# Antibody Fv variants against a nitrite reductase small subunit

The starting design is an antibody Fv that meets its target, the small subunit of an NAD(P)H nitrite reductase from Lactobacillaceae, with both its heavy chain (HC) and light chain (LC).

Target sequence: MAKEVFICNVDDLATRLGFKVINGDETVGIFKLSNGEIYAIGNECPGCGFPLTDGIVCEDTVYCALHDEQVDLKTGKELTDETGTHQVKTYPVSIKDNKVYLTI

Starting design: VH: QVQLQQSGPEDVKPGASVKISCKASGYSERSKLGSLNWVKQSPGKGLEWLAHILMGILKSYNPSLKSRATLTVDKSSSTVYLELRSLTSEDSSVYYCARNGGYGRGELLDYWGQGTTVTVSS VL: DIVMTQTPSSLPVSLGDQASISCRSSQSVLNSGNYNFLEWYLQKPGQSPKLLIYKASNRASGVPDRFSGSGSGTDFTLKISRVEAEDLGIYYCFQVSVTLRTFGAGTKLELK

Modelled complex:
């Protein structure tokens, strides 16, 4: 069953850099954009498996540090995938009283 | 269509520093910073990967550089710099910059600069 | 560190021969995406290296079909079905499966 889980305060997140969350056997990356928007996606690069939280955010895309795979933070799709099939799961994020909650 | 132009040869003394450059042209807007790698080739030896920079920000270095190297970027000119400090004769080599075609395929070094020869002589 | 071992170090050929070059990695270069992150490069005398093969078996754009790559995990082979003069030079394998990327020592393809 999916449920809302407290993760951290909004101010604990650095812009452009990822925040890794481990929940059981799931690994989730949380990314805060320069405009303050916060997104959460599966943290395993769909092209090579490298942690996306080790990468860098540019606009609404995270770039994987190993092979520069580009993943859209809103949709989880890999924009650089020639097959059009690589995608990571997206997770709903909510902000309450300057606190970040993840629906897992 | 992508072209990488490197700075000219350097002849320096042991203990000095050099700063070599790699300027990219022929990119689309989306791909112009991407990633860029530096590769060293010593006389009579093979190729050695030295460093990678992603989006002008994320940097990684071969430990063999022993923290003597710094990558910097001038985004307005699409130029990446590699500074090598505390040079010894072992640093005498040709240094190449190389990158993908700007489609986020950093596993492909399909564009290479012409090489910059660094000679460290006493 | 992933050590890349190429054999032979020198491969004398006649034009028209088939050539085969081996590359063995000390650890698997097969990542969780089921790709072998192994590349082949050719460096001709006085030139920059040129990409031939990526992901073990895919030819780069403009590379003639006489070049083929094969292998998986730790053992890889580059074959040239009929060597031409323009194929002479030094061949390098290169792994990009981890952040510390490493080349093999090279195989010199040269005339007998």
């Amino acid at each position: 069953m999916a449920k809302e889980v407290f993760i951290c305060n909004v101010d604990d997140l650095a812009t452009r850099l990822g925040f890794k969350v481990i929940n059981g056997d799931e690994t989730v990356g949380i990314f805060k954009l320069s405009n303050g928007e916060i997104y959460a996606i599966g943290n395993e690069c769909p092209g090579c498996g490298f942690p996306l939280t080790d990468g860098i955010v540019c606009e609404d895309t995270v770039y994987c540090a190993l092979h520069d795979e580009q993943v859209d933070l809103k949709t989880g799709k890999e924009l650089t995938d020639e097959t059009g099939t690589h995608q990571v799961k997206t997770y709903p994020v909510s902000i309450k009283d300057n606190k970040v909650y993840l629906t897992i | 269509q992508v072209q990488l132009q490197q700075s000219g040869p350097e002849d320096v003394k042991p203990g000095a520093s050099v700063k070599i450059s790699c300027k990219a042209s022929g990119y689309s807007e989306r791909s112009k910073l991407g990633s860029l790698n530096w590769v060293k080739q010593s006389p009579g030896k093979g190729l050695e990967w030295l460093a990678h920079i992603l989006m002008g920000i994320l940097k990684s270095y071969n430990p063999s550089l022993k923290s003597r190297a710094t990558l910097t970027v001038d985004k307005s000119s699409s130029t990446v710099y590699l500074e090598l400090r505390s040079l010894t004769s072992e640093d005498s080599s040709v240094y190449y910059c190389a990158r993908n075609g700007g489609y986020g395929r950093g596993e492909l070094l399909d564009y290479w600069g012409q090489g910059t020869t660094v000679t460290v002589s006493s | 560190d992933i050590v890349m071992t190429q054999t032979p170090s020198s491969l004398p050929v006649s034009l028209g021969d088939q050539a085969s070059i081996s590359c063995r990695s000390s650890q698997s270069v097969l990542n969780s995406g089921n790709y072998n992150f192994l590349e082949w490069y050719l460096q001709k005398p006085g030139q920059s290296p040129k990409l031939l093969i990526y992901k073990a078996s895919n030819r780069a754009s403009g590379v003639p079909d006489r070049f083929s790559g094969s292998g998986s995990g730790t053992d890889f082979t580059l074959k040239i079905s009929r060597v031409e003069a323009e194929d002479l030079g030094i061949y390098y394998c290169f792994q990009v499966s981890v952040t510390l990327r490493t080349f093999g020592a090279g195989t010199k393809l040269e005339l007998k």

Numbering is sequential along each chain. Antibody residues carry HC or LC, and unprefixed residues belong to the target. All structures and binding outcomes are computed, and none has been tested experimentally.

HC CDR2 lies across a largely hydrophobic patch formed by the strand residues Ile56, Cys58 and Tyr63, while HC Ser35 hydrogen-bonds to Asp68. LC CDR1 rests against the loop around Cys48. Both chains converge on His67, in another loop. Each mutant is compared with the parent sequence, the best design at that point.

## 1. HC L58E and LC N31H

HC Leu58 in CDR2 packs against Gly55 and Ile56, and LC Asn31 in CDR1 against Cys48. Changed together to glutamate and histidine, they give a mutant that ranks far lower and has no reliably predicted binding position. A charge beside Ile56 may be costly, but the two effects cannot be separated.

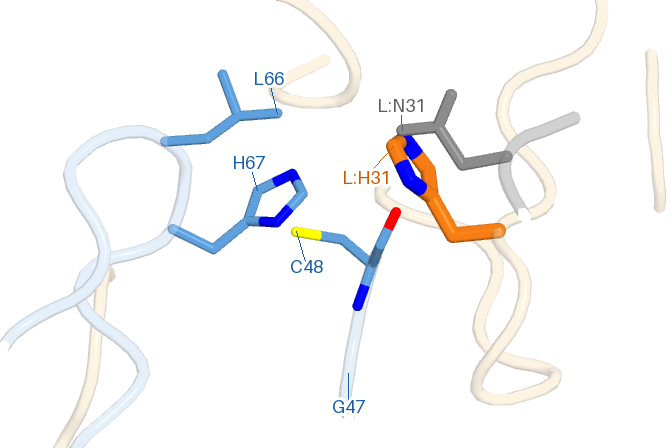
LC N31H near Gly47, Cys48, Leu66 and His67, with the old side chain in gray, the new one in orange and the target in blue. Only one of the repeated predictions is pictured each time, with dashes for its possible hydrogen bonds; the description keeps to bonds found in a majority of the models.

## 2. LC Y35M

Methionine replaces LC Tyr35, a CDR1 residue lying against His86. The ranking is essentially unchanged. LC Met35 only grazes Gly47, while LC Asn31 gains a hydrogen bond to the Cys48 backbone. The ring's contact with His86 appears dispensable here.

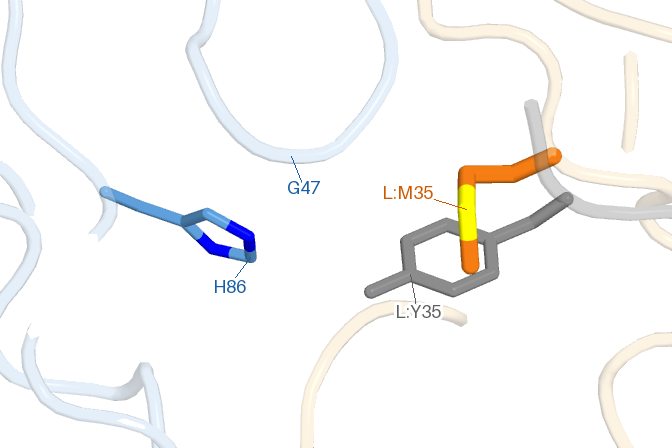
LC Y35M with Gly47 and His86.

## 3. HC L54V and HC I57H

In CDR2, HC Leu54 touches Ile56, Tyr63 and Asp68, and HC Ile57 touches Ile56. With valine and histidine in their places, the mutant is predicted to bind more weakly. HC His57 still meets Ile56, but the shorter HC Val54 does not. That gap may outweigh new contacts from HC Leu58 to Ala65 and HC Tyr103 to Thr80, although either change could be responsible.

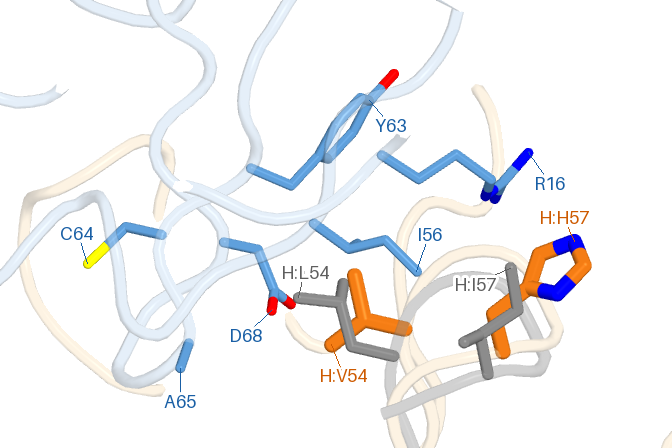
HC L54V and HC I57H near Ile56, Tyr63 and Asp68.

## 4. LC F37Y

This change adds a hydroxyl to LC Phe37, which sits in CDR1 against Cys48 and His67. The mutant ranks level with the parent sequence. LC Tyr37 keeps that packing and hydrogen-bonds to Glu69 and the Gly47 backbone. These bonds may only repay the cost of removing water from the polar groups.

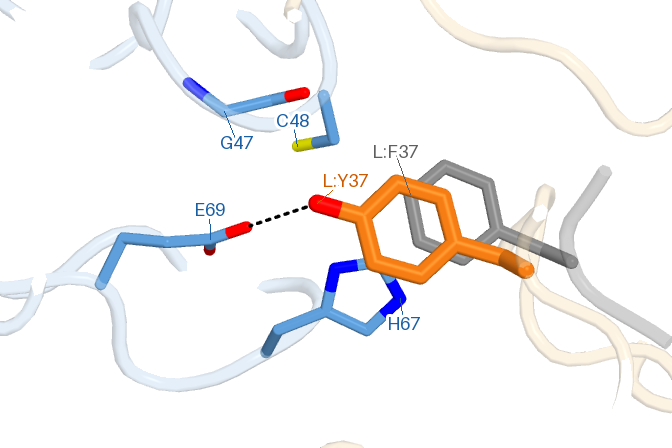
LC F37Y with Gly47, Cys48, His67 and Glu69.

## 5. LC F37H

The same phenyl ring, contacting Cys48 and His67, becomes a smaller, polar imidazole. Predicted binding stays about the same. LC His37 packs against His67 alone, and LC Asn31 bonds to the Cys48 backbone. A flat ring against His67 may be enough.

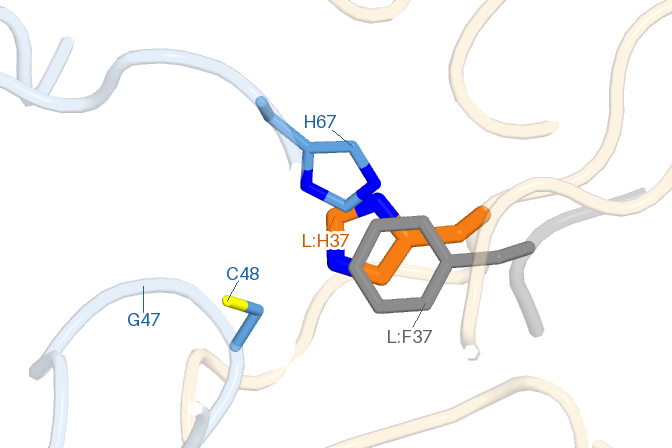
LC F37H with Gly47, Cys48 and His67.

## 6. HC I57V

Valine shortens HC Ile57, which leans on Ile56, by a methyl group. The ranking does not move appreciably. HC Val57 still reaches Ile56, suggesting that the methyl contributes little.

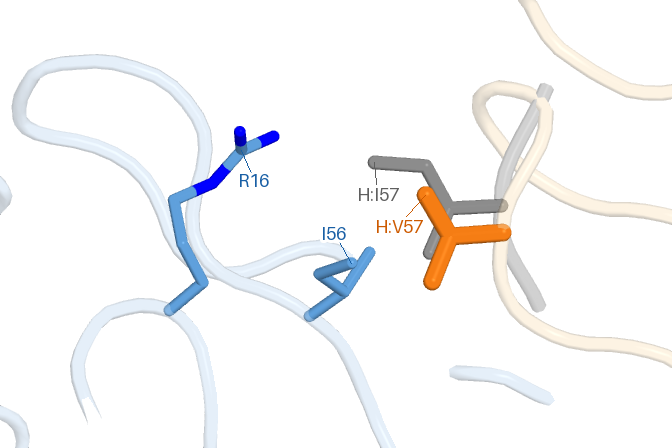
HC I57V with Arg16 and Ile56.

## 7. HC L108F

HC Leu108 in CDR3 has no consistent contact with the target and is changed to phenylalanine. This mutant ranks higher and becomes the parent sequence. The new ring packs against His67, plausibly filling space that leucine leaves open. Hydrogen bonds also appear from HC His52 to Asp68, LC Asn31 to the Cys48 backbone, and LC Tyr35 to His86.

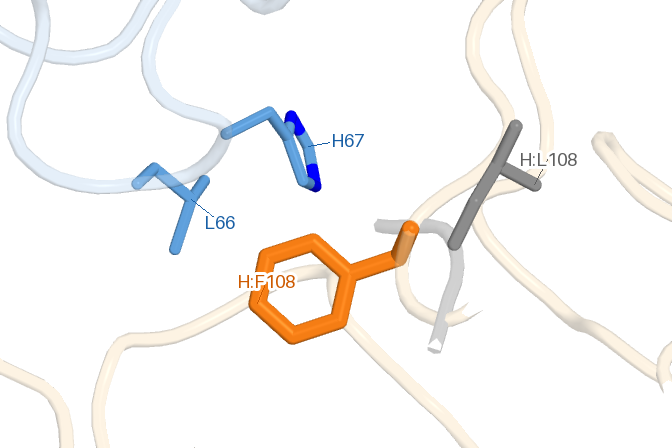
HC L108F with Leu66 and His67.

## 8. HC S35R

Arginine replaces HC Ser35, the CDR1 hydrogen-bond partner of Asp68. Binding is predicted to weaken. HC Arg35 forms a salt bridge with Asp68 and bonds to the backbone of Cys64 and Ala65, but the antibody shifts. HC His52 and HC Leu54 lose Asp68, and HC Phe108 loses His67. The long side chain probably displaces more than it adds.

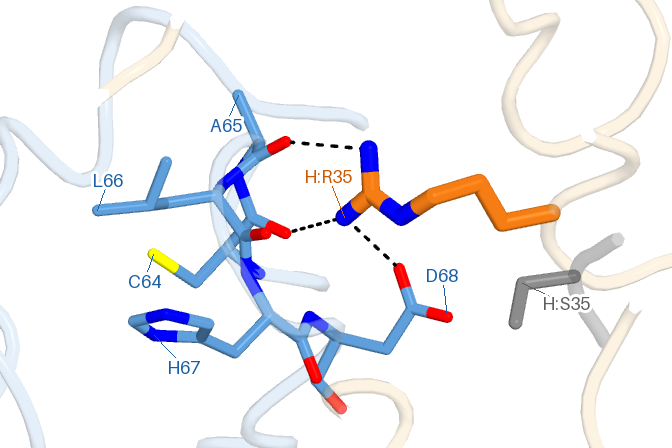
HC S35R with Cys64, Ala65, His67 and Asp68.

## 9. LC F37L

LC Phe37, against Cys48 and His67, now becomes leucine. The mutant ranks far lower. LC Leu37 touches the same residues, so the contacts alone do not explain the drop. Since tyrosine and histidine are tolerated in the starting design, a flat aromatic ring seems to matter more than hydrophobicity.

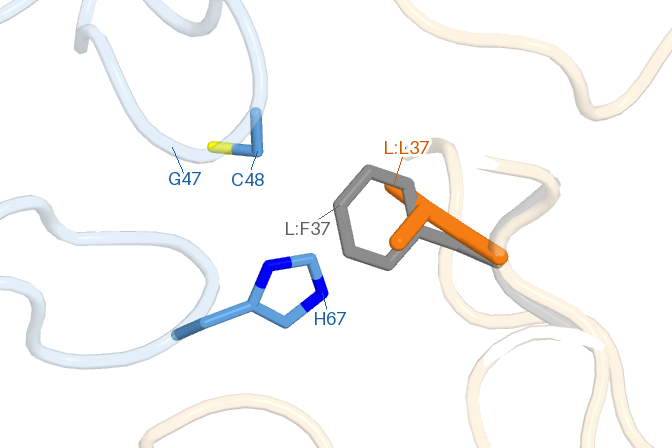
LC F37L with Gly47, Cys48 and His67.

## 10. LC S32E

In the model of the parent sequence, LC Ser32 of CDR1 only brushes Glu44 and Gly49. Glutamate here lowers the ranking. LC Glu32 packs against Gly49 but brings its negative charge close to Glu44, so repulsion is a likely contributor.

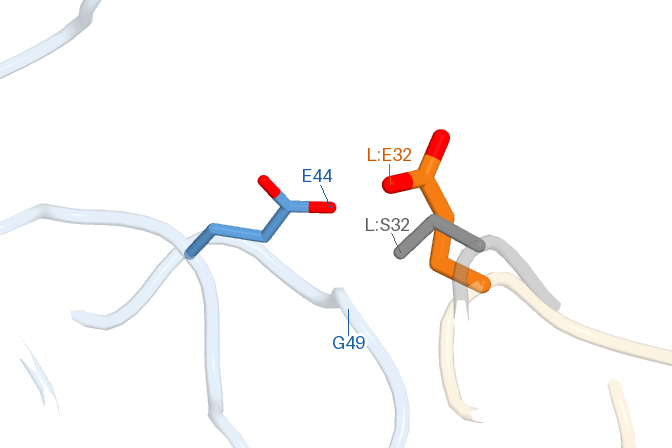
LC S32E with Glu44 and Gly49.

## 11. HC L58F and HC F108Y

HC Leu58, on Gly55 and Ile56, becomes phenylalanine, while HC Phe108, on His67, becomes tyrosine. The mutant is predicted to bind much more weakly. HC Phe58 moves to Ala65, and HC Tyr108 finds no stable partner. Hydrogen bonds from HC His52 to Asp68 and LC Arg101 to the Ala65 backbone disappear, though HC Gly104 gains a backbone bond to His67. Both positions lose their packing, so either could account for the result.

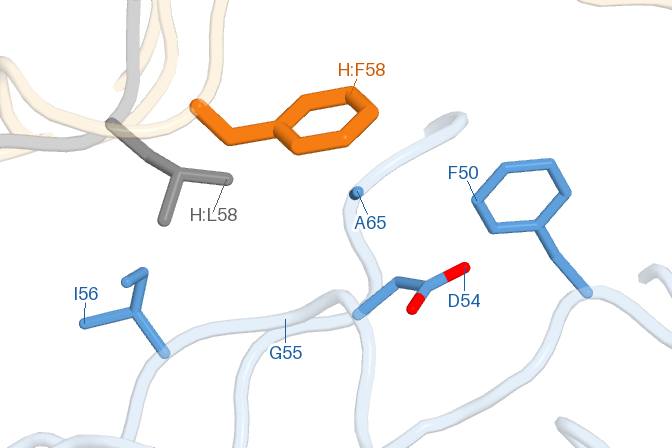
HC L58F with Gly55, Ile56 and Ala65.

## 12. LC S32F

Phenylalanine takes the place of LC Ser32, which lightly touches Glu44 and Gly49. The ranking falls sharply. The ring packs against Glu44 and Gly47 through Gly49, but the antibody moves: LC Asn31 loses Cys48, and HC His52 loses its bond to Asp68. Together with the glutamate result, this suggests that the position suits a small side chain.

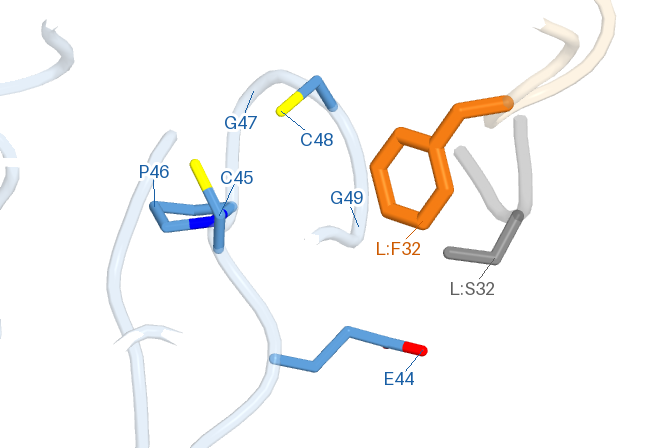
LC S32F with Glu44, Gly47, Cys48 and Gly49.

## 13. LC T99D

LC Thr99 in CDR3 packs against Phe50 and is changed to aspartate. Much weaker binding is predicted. LC Asp99 leaves Phe50 and only skims Leu66. A carboxylate is probably a poor substitute for threonine's methyl group beside these nonpolar residues.

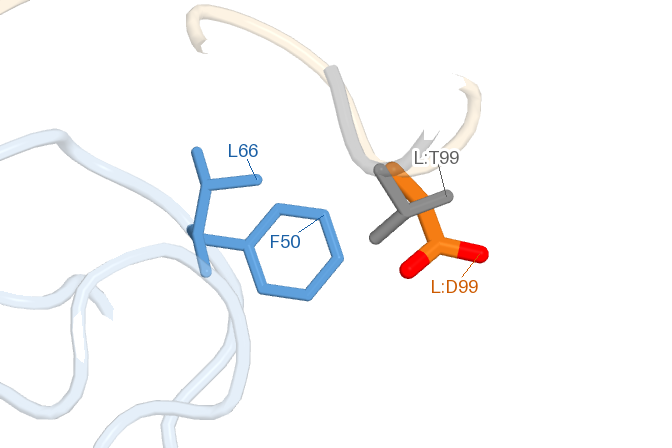
LC T99D with Phe50 and Leu66.

## 14. HC L58F

HC Leu58, which covers Gly55 and Ile56, becomes phenylalanine with no accompanying change. The mutant ranks far below the parent sequence. The ring again settles on Ala65, and HC Ile57 also loses Ile56. Leucine's shape apparently fits where the ring does not. This change could suffice to explain mutant 11, leaving the effect of HC F108Y unresolved.

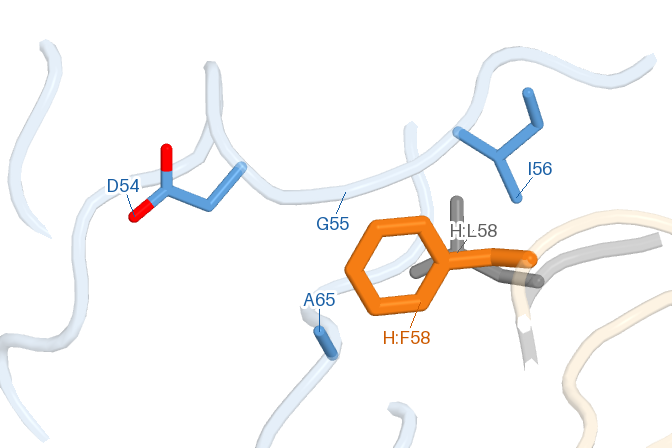
HC L58F with Asp54, Gly55, Ile56 and Ala65.

## 15. LC G33K

Lysine replaces LC Gly33, a CDR1 residue with no persistent target contact. The mutant is predicted to bind more tightly and is carried forward with HC L108F. LC Lys33 lies along Pro46, Cys48 and Gly49 and forms a salt bridge with Glu44, while LC Tyr35 gains contact with Gly47. Both the added packing and the complementary charge may help.

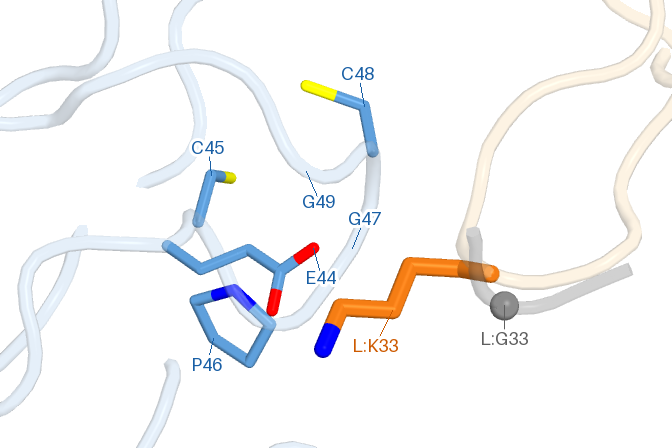
LC G33K with Glu44, Pro46, Cys48 and Gly49.

## 16. HC I57P and LC N31R

HC Ile57, which now rests on Arg16, becomes proline. LC Asn31, which packs against Cys48 and bonds to its backbone, becomes arginine. The mutant ranks higher, and both changes enter the parent sequence. HC Pro57 contacts Ile56, and LC Arg31 keeps the Cys48 interactions while reaching Leu66. A stiffer CDR2 or arginine's longer reach could help, but neither change is tested alone. LC Lys33 loses Glu44 and Cys48, so its salt bridge appears not to be essential.

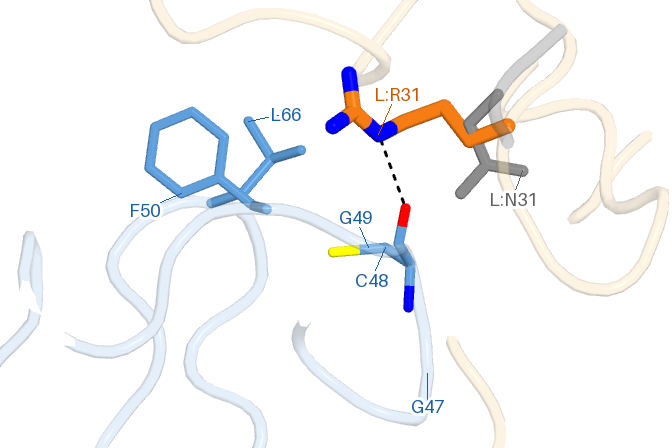
LC N31R with Cys48, Gly49, Phe50 and Leu66.

## 17. HC N100K

HC Asn100 in CDR3 hydrogen-bonds to the His67 backbone. With lysine in its place, the mutant ranks lower. That bond survives, but the backbone of HC Tyr103 loses its bond to Thr80. The longer side chain may disturb the shape of CDR3.

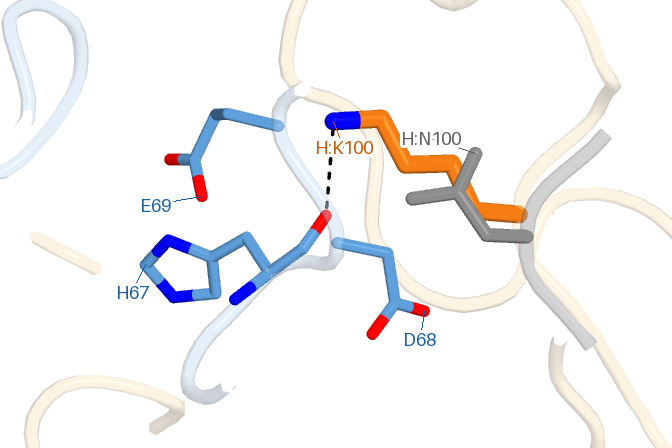
HC N100K with His67, Asp68 and Glu69.

## 18. HC L54V

HC Leu54, spanning Ile56, Tyr63 and Asp68, is shortened to valine on its own. Predicted binding is far weaker. As in mutant 3, HC Val54 misses Ile56. Here the antibody also shifts, and HC Met55 loses Ile56, Cys58 and Tyr63. Leucine's reach likely helps seat CDR2 on this patch.

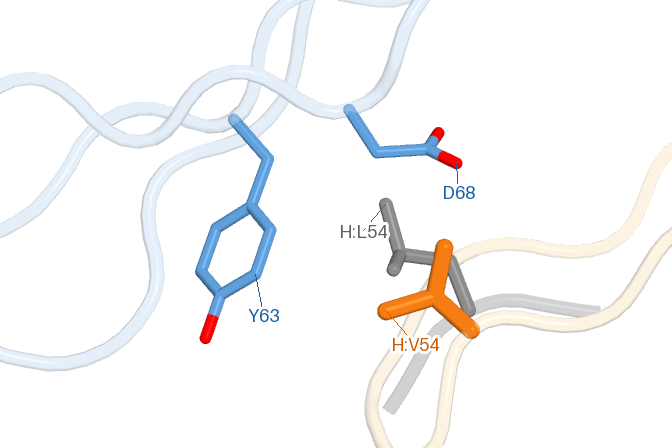
HC L54V with Tyr63 and Asp68, with the old binder superimposed on the new pose.

## Final design

The best design is mutant 16, carrying HC I57P, HC L108F, LC N31R and LC G33K. It ranks far higher than the starting design, and its interface is predicted with confidence.

Final sequence: VH: QVQLQQSGPEDVKPGASVKISCKASGYSERSKLGSLNWVKQSPGKGLEWLAHILMGPLKSYNPSLKSRATLTVDKSSSTVYLELRSLTSEDSSVYYCARNGGYGRGEFLDYWGQGTTVTVSS VL: DIVMTQTPSSLPVSLGDQASISCRSSQSVLRSKNYNFLEWYLQKPGQSPKLLIYKASNRASGVPDRFSGSGSGTDFTLKISRVEAEDLGIYYCFQVSVTLRTFGAGTKLELK

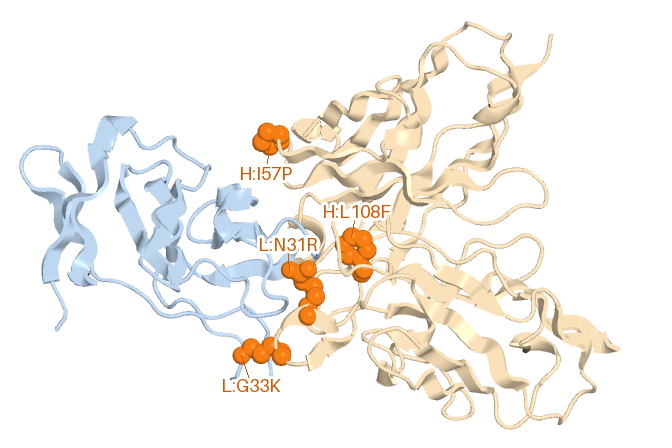
The whole final complex, with the target in pale blue, the antibody in pale orange and side chains that differ from the start as orange spheres.

## What the predictions favor

On the patch around Ile56 and Tyr63, the predictions favor closely fitted nonpolar side chains: leucine at HC 54 and HC 58, with HC Met55 alongside. HC 57 is more permissive, accepting isoleucine, valine or, together with LC Arg31, proline.

At His67, they favor aromatic rings from both chains, with phenylalanine at HC 108 and phenylalanine, tyrosine or histidine at LC 37. Compact polar residues supply the nearby hydrogen bonds, HC Ser35 and HC His52 to Asp68 and HC Asn100 to the His67 backbone.

Along the loop from Pro46 to Phe50, they favor a small serine at LC 32, threonine at LC 99 and lysine at LC 33, which in the final model touches Pro46 and bonds to the Thr85 backbone. Arginine at LC 31 fits here too, though its separate contribution is unknown.

The changes to avoid are valine at HC 54, phenylalanine at HC 58 or LC 32, leucine at LC 37, acidic residues at LC 32 or LC 99, and long basic residues at HC 35 or HC 100. Added bulk is favored where the old residue leaves the target untouched, and disfavored where it displaces established contacts.